The target was glutaredoxin from a Candidatus Fermentithermobacillaceae bacterium.

Target sequence: MARIEITIMGSRKIKHRTGCCGSRTQEEVILGYIPSLYRRFGQRRISCRYLDIDDPGAQDYPEVVDAVRRKEISLPVALREGKVIFHGQGTLFKLPDYIQQELEAAGDAGLRTPPQSRREQGRGSE

Starting nanobody, numbered sequentially along the chain: QVQLQESGGGLVQAGGSLRLSCAASGRTRFLLAMGWFRQAPGKEREFVTAIDLVFGSTNYADSVKGRFTISRDNAKNTAYLQMNSLKPEDTAVYYCAGGVDNSGSLRNPPKYWGQGTQVTVSS

Here is the predicted structure of the unmutated complex.
């Protein structure tokens, strides 16, 4: 099964208030969030990376960068296989459910070998 | 930037079935929802159904629940509307709609519209 690869585009120039007197950049928020995805799903099943809109790598997604600049969509932007899956507020919140759905769909993709003579011995049929 | 093209409309007897298709082309990578609205002569356009293209969740107007089913094929950028147990009151022009916002329900006004396809249900 291929790993689910997610790119999260954000900006280190965007700042969020944290409580009364603190702030974090959007980059810091995203980088701080990514480990929770790895803890839940594992590095064998997912790959998640941060990409800043001002980094050279953003040139690999010119239509996405243009859409953000024209305010058709908002940072942060989650991408998979070149397609926007989420953008704007709530993007990070939606990622765990999305990843779970895609992992379950991949497990149902017909890679199962029909049970044959094996008694269920602890083989995970379900 | 996104074009929506409907097909599958026509004339059908009450109790019959029709299947509509809507193919999206252009900048479809931003498209997060597709759905259908309809407009009968002299009436306002009304919501029929929508599908969230990311999660696959669906939403239906009360008047069509249990009779209509929306589905999608993301690889083909196409949504389908299976209409069963059709009634004369389902007669309308059916418009495909598409949205770019995260709601997946077309709750905000849809950004993209098809040209419409006529569905006529005779008694």
């Amino acid at each position: 099964m291929a790993r689910i690869e997610i790119t999260i585009m954000g900006s280190r120039k965007i700042k969020h208030r944290t409580g009364c007197c603190g702030s974090r950049t959007q980059e810091e928020v995203i980088l701080g969030y990514i480990p929770s995805l790895y803890r839940r799903f594992g590095q064998r099943r997912i790959s998640c990376r941060y990409l800043d809109i001002d980094d050279p790598g953003a040139q690999d997604y010119p239509e996405v960068v243009d859409a953000v600049r024209r305010k058709e969509i908002s940072l942060p932007v989650a991408l998979r296989e070149g397609k926007v899956i989420f953008h704007g507020q709530g993007t990070l919140f939606k990622l765990p459910d999305y990843i779970q759905q895609e992992l379950e769909a991949a497990g149902d993709a017909g890679l199962r070998t029909p049970p044959q003579s094996r008694r269920e011995q602890g083989r995970g049929s379900e | 930037q996104v074009q929506l093209q409907e097909s599958g409309g026509g004339l059908v007897q009450a109790g019959g079935s029709l299947r509509l298709s809507c193919a999206a082309s252009g900048r479809t990578r931003f498209l997060l929802a597709m759905g259908w609205f309809r407009q009968a002569p002299g009436k306002e356009r009304e919501f029929v159904t929508a599908i969230d293209l990311v999660f696959g969740s669906t939403n239906y107007a009360d008047s069509v629940k249990g009779r209509f089913t929306i589905s999608r094929d993301n690889a083909k950028n196409t949504a389908y509307l299976q209409m069963n147990s059709l009634k004369p009151e389902d007669t309308a022009v059916y418009y495909c709609a598409g949205g770019v916002d995260n709601s997946g329900s077309l709750r905000n006004p849809p950004k993209y519209w098809g040209q419409g396809t006529q569905v006529t249900v005779s008694s």

All structures and binding outcomes described here were predicted by computation, and none was measured.

The first mutant carried Leu32→Val in the binder's CDR1. The starting design, its parent, could not be placed reliably on the target, so Leu32 had no assignable contacts. The substitution was predicted to hurt binding. The mutant could not be placed either, leaving no structural explanation.

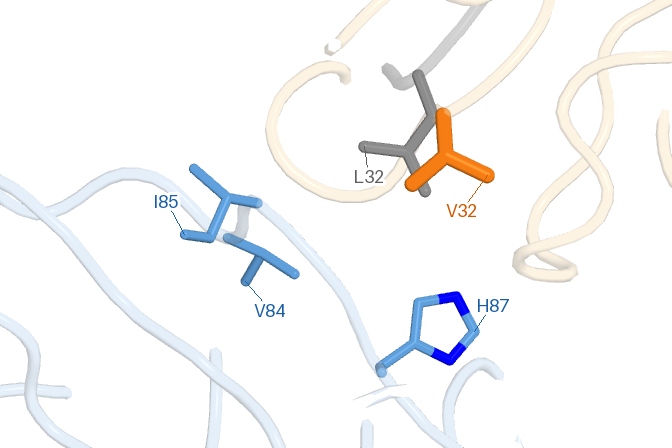
Leu32→Val near target Val84, Ile85 and His87, with the old side chain in gray, the new one in orange and target residues in blue. Throughout, dashed lines are the polar contacts of just the one model drawn; the text counts only contacts that most of the models share.

Arg27→Glu/Phe30→Asn/Leu31→Gln/Phe55→Leu changed three CDR1 residues and one in CDR2, none with known contacts. With these substitutions introduced, predicted affinity fell. CDR1 had become more polar, but no dependable binding mode emerged, and the loss could not be traced to any one change.

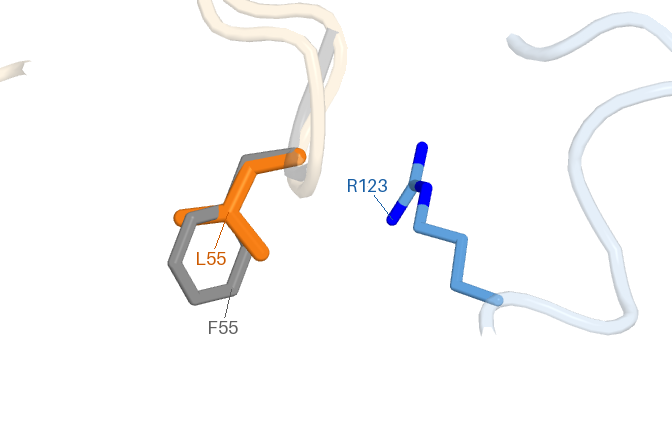
Phe55→Leu near target Arg123, with the parent overlaid on the mutant's pose.

Arg29→Tyr replaced a positive CDR1 side chain, also without established partners, with an aromatic one. Introducing it decreased the computed affinity. The mutant's placement remained uncertain, so contacts could not account for the result.

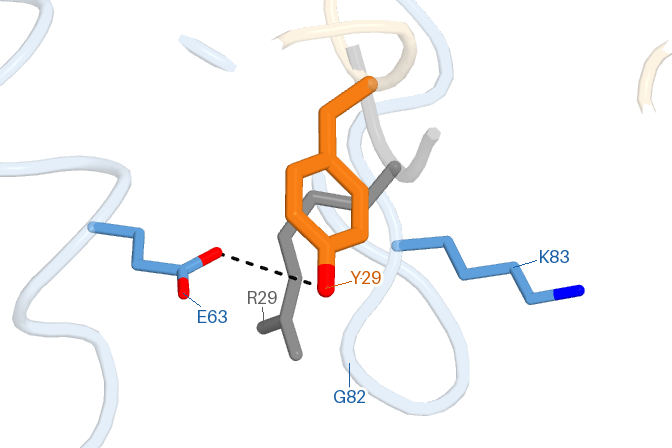
Arg29→Tyr near target Glu63, Gly82 and Lys83.

Arg27→Asn/Arg29→Trp/Phe55→Met/Asn102→Asp altered all three CDRs of the still unplaced parent. The target was expected to find this mutant a looser partner, and its pose was again unresolved. Losing two arginines and gaining an aspartate made the binder more negative, which may have mattered, but the starting design remained the parent.

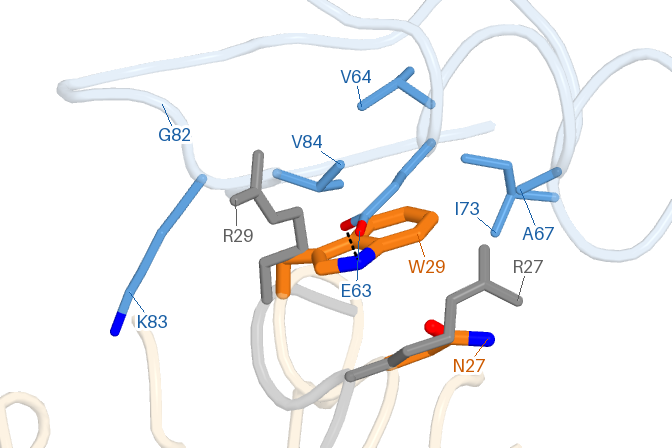
Arg29→Trp and Arg27→Asn near target Glu63, Val64, Ala67, Ile73 and Val84.

Phe55→Leu was next made alone, at a CDR2 position with no defined contacts. According to the structural model, it greatly increased binding. A credible pose appeared, with Leu55 resting against the target's Phe86, Asp97 and Tyr98. The smaller, branched side chain probably fitted beside these aromatic rings better than phenylalanine while remaining hydrophobic. Its earlier failure alongside three CDR1 substitutions suggested that those had together cancelled the benefit. This mutant became the parent.

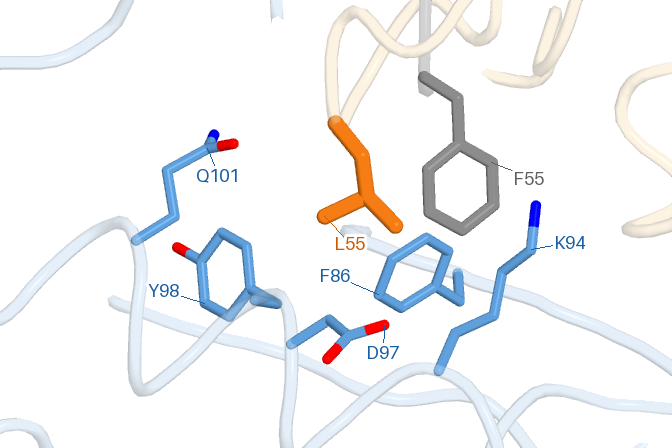
Phe55→Leu near target Phe86, Lys94, Asp97, Tyr98 and Gln101.

Phe30→Asp changed a CDR1 residue that lay against the target's Ala67, Glu72, Ile73, Val84 and His87 and formed a backbone hydrogen bond to His87. For this variant, predicted affinity declined sharply, and the pose was no longer reliable. Aspartate probably could not cover this largely nonpolar patch, and it would have brought a negative charge close to the target's Glu72.

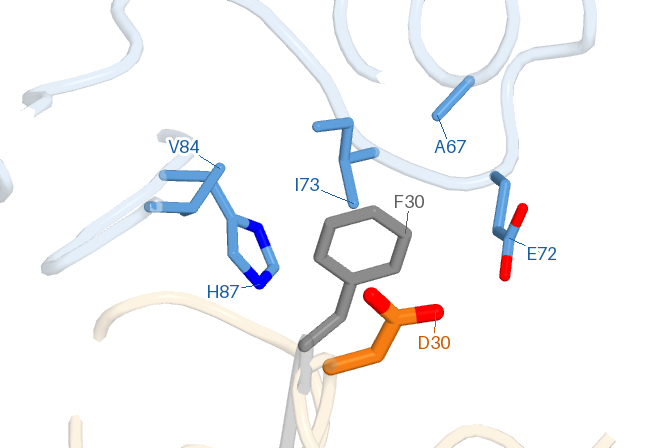
Phe30→Asp, overlaid on the parent's pose, near target Ala67, Glu72, Ile73, Val84 and His87.

Phe30→Leu/Val100→Thr/Ser105→Thr/Arg107→Val paired a change at the same patch with three in CDR3. In the parent, Val100 only grazed the target's His87, while Ser105 and Arg107 made no lasting contact. The combination was predicted to hurt binding. The binder shifted, so that Leu30 met the target's Val64 and Ala67 and Thr100 formed a backbone hydrogen bond to His87. Binder Arg27 traded its salt bridge with Glu72 for one with Asp66 and touched Glu63, and binder Arg29 hydrogen-bonded to the backbone of Gly82. Binder Leu32, however, left the target's Phe86 and His87. The new polar contacts may not have repaid the lost hydrophobic packing.

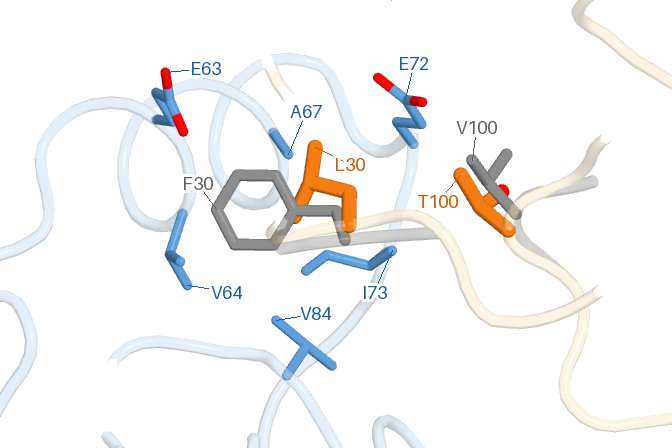
Phe30→Leu and Val100→Thr near target Glu63, Val64, Ala67, Glu72, Ile73 and Val84, with the parent overlaid on the mutant's pose.

Phe30→Val/Ile51→Thr/Leu55→His/Gly56→Glu involved two packing residues of the binder, Phe30 by the target's Ile73 and Val84 and Leu55 by its Phe86 and Tyr98. Ile51 and Gly56 had no persistent partners. With these substitutions introduced, computed affinity fell steeply and no convincing pose remained. Shrinking one hydrophobic contact while making the other more polar was a plausible cause, although the four effects could not be separated.

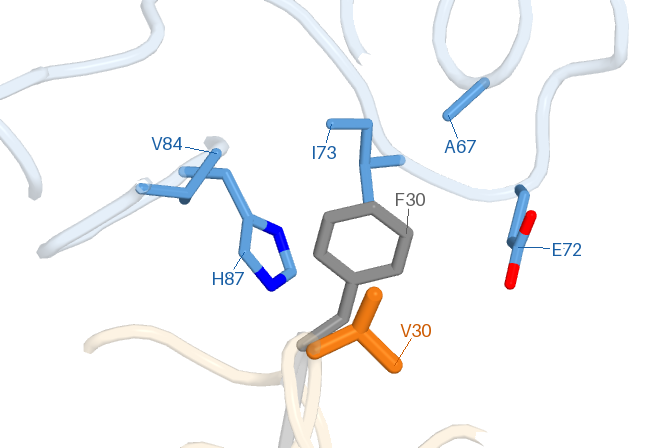
Phe30→Val, overlaid on the parent's pose, near target Ala67, Glu72, Ile73, Val84 and His87.

Arg27→Leu/Phe30→Trp/Ile51→Asp/Asn102→Tyr again changed the binder's Phe30 and the noncontacting Ile51. Arg27 had formed a salt bridge with the target's Glu72, close to the like-charged Arg70. Asn102 had hydrogen-bonded to the target's Thr91 and to the backbone of His87 and Gln89, touched Gly90 and Lys94, and bonded to Lys94 through its own backbone. Introducing the set greatly decreased predicted affinity and left the binder without a defined position. Tyrosine was unlikely to reproduce asparagine's compact hydrogen-bond network, but the lost salt bridge, the bulky tryptophan or a charge at the usually buried position 51 could also have contributed.

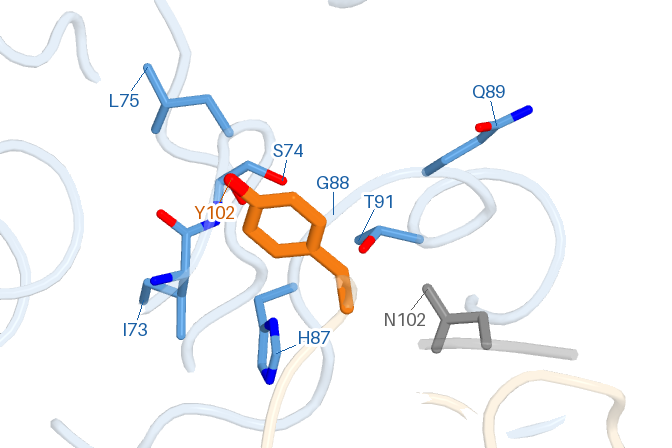
Asn102→Tyr, overlaid on the parent's pose, near target His87, Gly88, Gln89 and Thr91.

Phe30→Arg/Asp52→Glu/Val54→Lys/Val100→Asp placed charged side chains at four contacting positions. Besides the contacts of Phe30 and Val100, the parent had a salt bridge from Asp52 to the target's Lys94, and its Val54 lay on the target's Ile85, Phe86 and Tyr98 with a backbone hydrogen bond to Gln101. The target was expected to find this mutant a far looser partner, and no pose could be trusted. Burying charges against nonpolar surface is costly, which probably explained much of the loss.

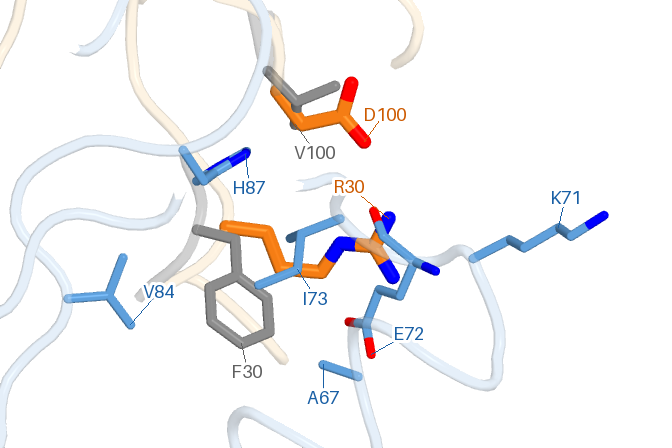
Phe30→Arg and Val100→Asp, overlaid on the parent's pose, near target Ala67, Lys71, Glu72, Ile73, Val84 and His87.

Arg27→Ser changed only the binder residue that paired with the target's Glu72 near Arg70. According to the structural model, it greatly decreased binding. Ser27 made no stable contact, and elsewhere binder Leu32 lost its packing on Phe86 and binder Val54 its hydrogen bond to Gln101. The salt bridge therefore appeared to outweigh any repulsion from Arg70 and perhaps steadied the wider interface.

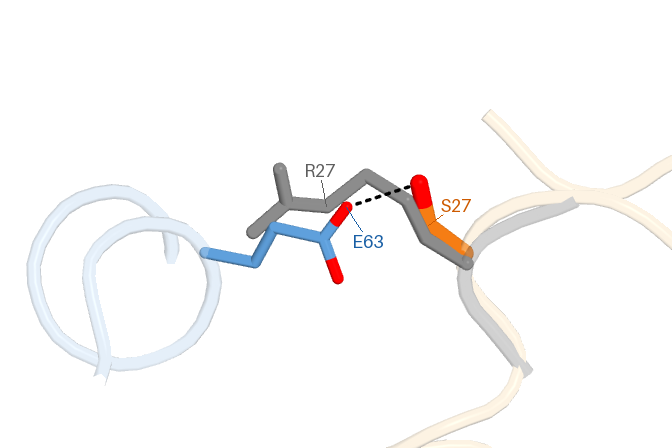
Arg27→Ser near target Glu63, with the parent overlaid on the mutant's pose.

Arg27→Asn/Leu32→His/Leu55→Arg/Val100→Ser altered the same salt-bridging residue and three hydrophobic ones. Binder Leu32 had rested on the target's Phe86 and His87, Leu55 on Phe86, Asp97 and Tyr98, and Val100 lightly on His87. For this variant, predicted affinity declined markedly, with no reliable pose. Removing Arg27 might have sufficed, and polar replacements for both leucines around the target's Phe86 probably added to the cost.

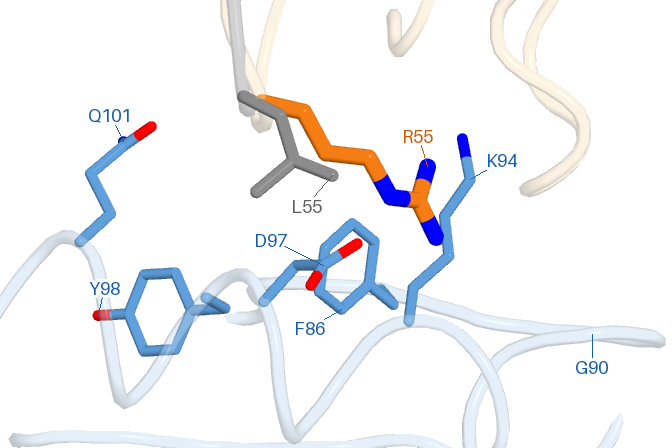
Leu55→Arg, overlaid on the parent's pose, near target Phe86, Lys94, Asp97, Tyr98 and Gln101.

Val54→Tyr enlarged the CDR2 residue seated on the target's Ile85, Phe86 and Tyr98. It was predicted to hurt binding severely. Tyr54 kept the contacts with Ile85 and Phe86 and the backbone bond to Gln101, and it gained a hydrogen bond to the backbone of Val84. It did not touch Tyr98, however, and binder Leu32 came away from Phe86. The ring was probably too large for this site, disturbing more packing than one hydrogen bond could offset.

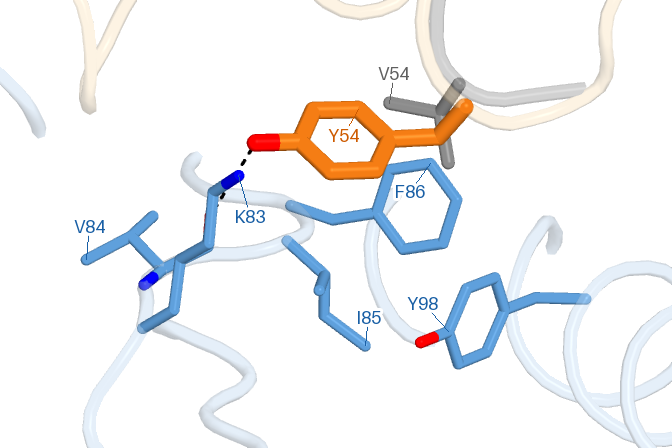
Val54→Tyr near target Lys83, Val84, Ile85, Phe86 and Tyr98.

Phe30→Gly removed the side chain that covered the target's Ala67, Glu72, Ile73, Val84 and His87. With it introduced, computed affinity fell sharply and the binder could no longer be placed with confidence. Since glycine added no charge, the result suggested a need for hydrophobic bulk here, although a more flexible loop may also have played a part.

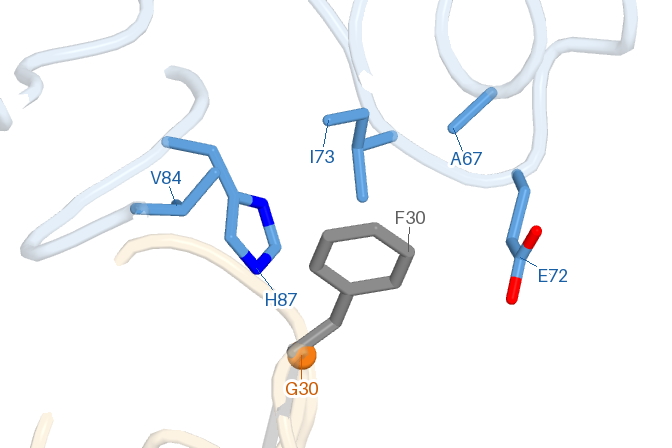
Phe30→Gly, overlaid on the parent's pose, near target Ala67, Glu72, Ile73, Val84 and His87.

Phe30→Leu/Gly99→Ser/Val100→Leu/Asn108→Lys changed the binder's Phe30, its lightly contacting Val100 and two CDR3 residues without regular partners. Introducing these substitutions increased predicted affinity, and the mutant became the parent. In a shifted pose, Leu30 touched the target's Val64, while Leu100 packed on Ile73 and formed a backbone hydrogen bond to His87. Ser99 and Lys108 made no steady contact. Binder Arg29 gained a backbone-to-backbone hydrogen bond with Val84, Leu32 moved from Phe86 and His87 to Val84 and Ile85, and Arg27 was no longer close to Arg70. The earlier, weaker Leu30 mutant had also bonded to His87, but its Thr100 had not packed on Ile73. Leu100 may thus have taken over part of the role of Phe30, although no mutant isolated this effect.

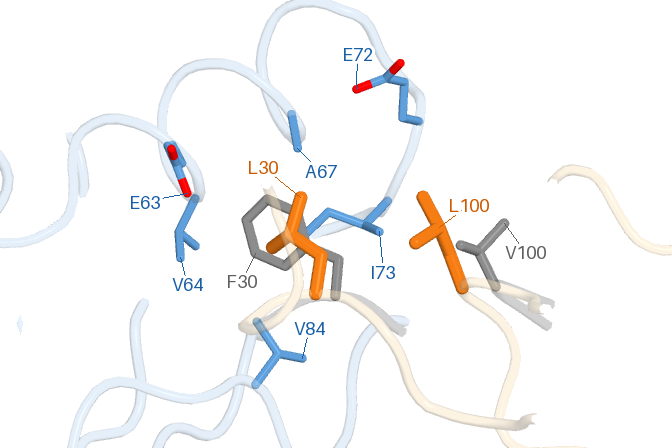
Phe30→Leu and Val100→Leu near target Glu63, Val64, Ala67, Glu72, Ile73 and Val84, with the parent overlaid on the mutant's pose.

The best design overall carried Phe30→Leu/Phe55→Leu/Gly99→Ser/Val100→Leu/Asn108→Lys. It was predicted to bind far better than the starting nanobody, with a moderately confident interface.

Final sequence: QVQLQESGGGLVQAGGSLRLSCAASGRTRLLLAMGWFRQAPGKEREFVTAIDLVLGSTNYADSVKGRFTISRDNAKNTAYLQMNSLKPEDTAVYYCAGSLDNSGSLRKPPKYWGQGTQVTVSS

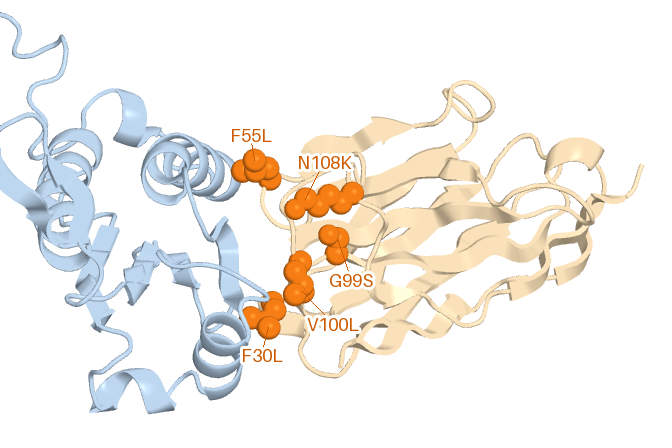
The final complex, with the target in pale blue, the binder in pale orange and side chains that differ from the start as orange spheres.

The predictions favored medium-sized hydrophobic side chains along the target's strand from Lys83 to His87 and on the surfaces beside it. In the final model, binder Leu32 covered Val84 and Ile85, Val54 covered Ile85, Phe86 and Tyr98, Leu30 met Val64, and Leu100 met Ile73. Leucine was strongly preferred to phenylalanine at position 55, although its final contact was a backbone hydrogen bond to Gln101. Further backbone bonds linked binder Arg29, framework Asn74 and Leu100 to the target's Val84, Lys83 and His87, respectively. Positive side chains suited the neighboring acidic residues, with binder Arg27 and Lys111 paired with Glu72, and Arg29 with Glu63.

The predictions disfavored serine in place of Arg27, aspartate or glycine at position 30, and tyrosine at position 54. Combinations that made the hydrophobic contacts polar or charged also fared poorly. Leucine at position 30 was favored only in the combination that included Leu100, so those substitutions would be best kept together.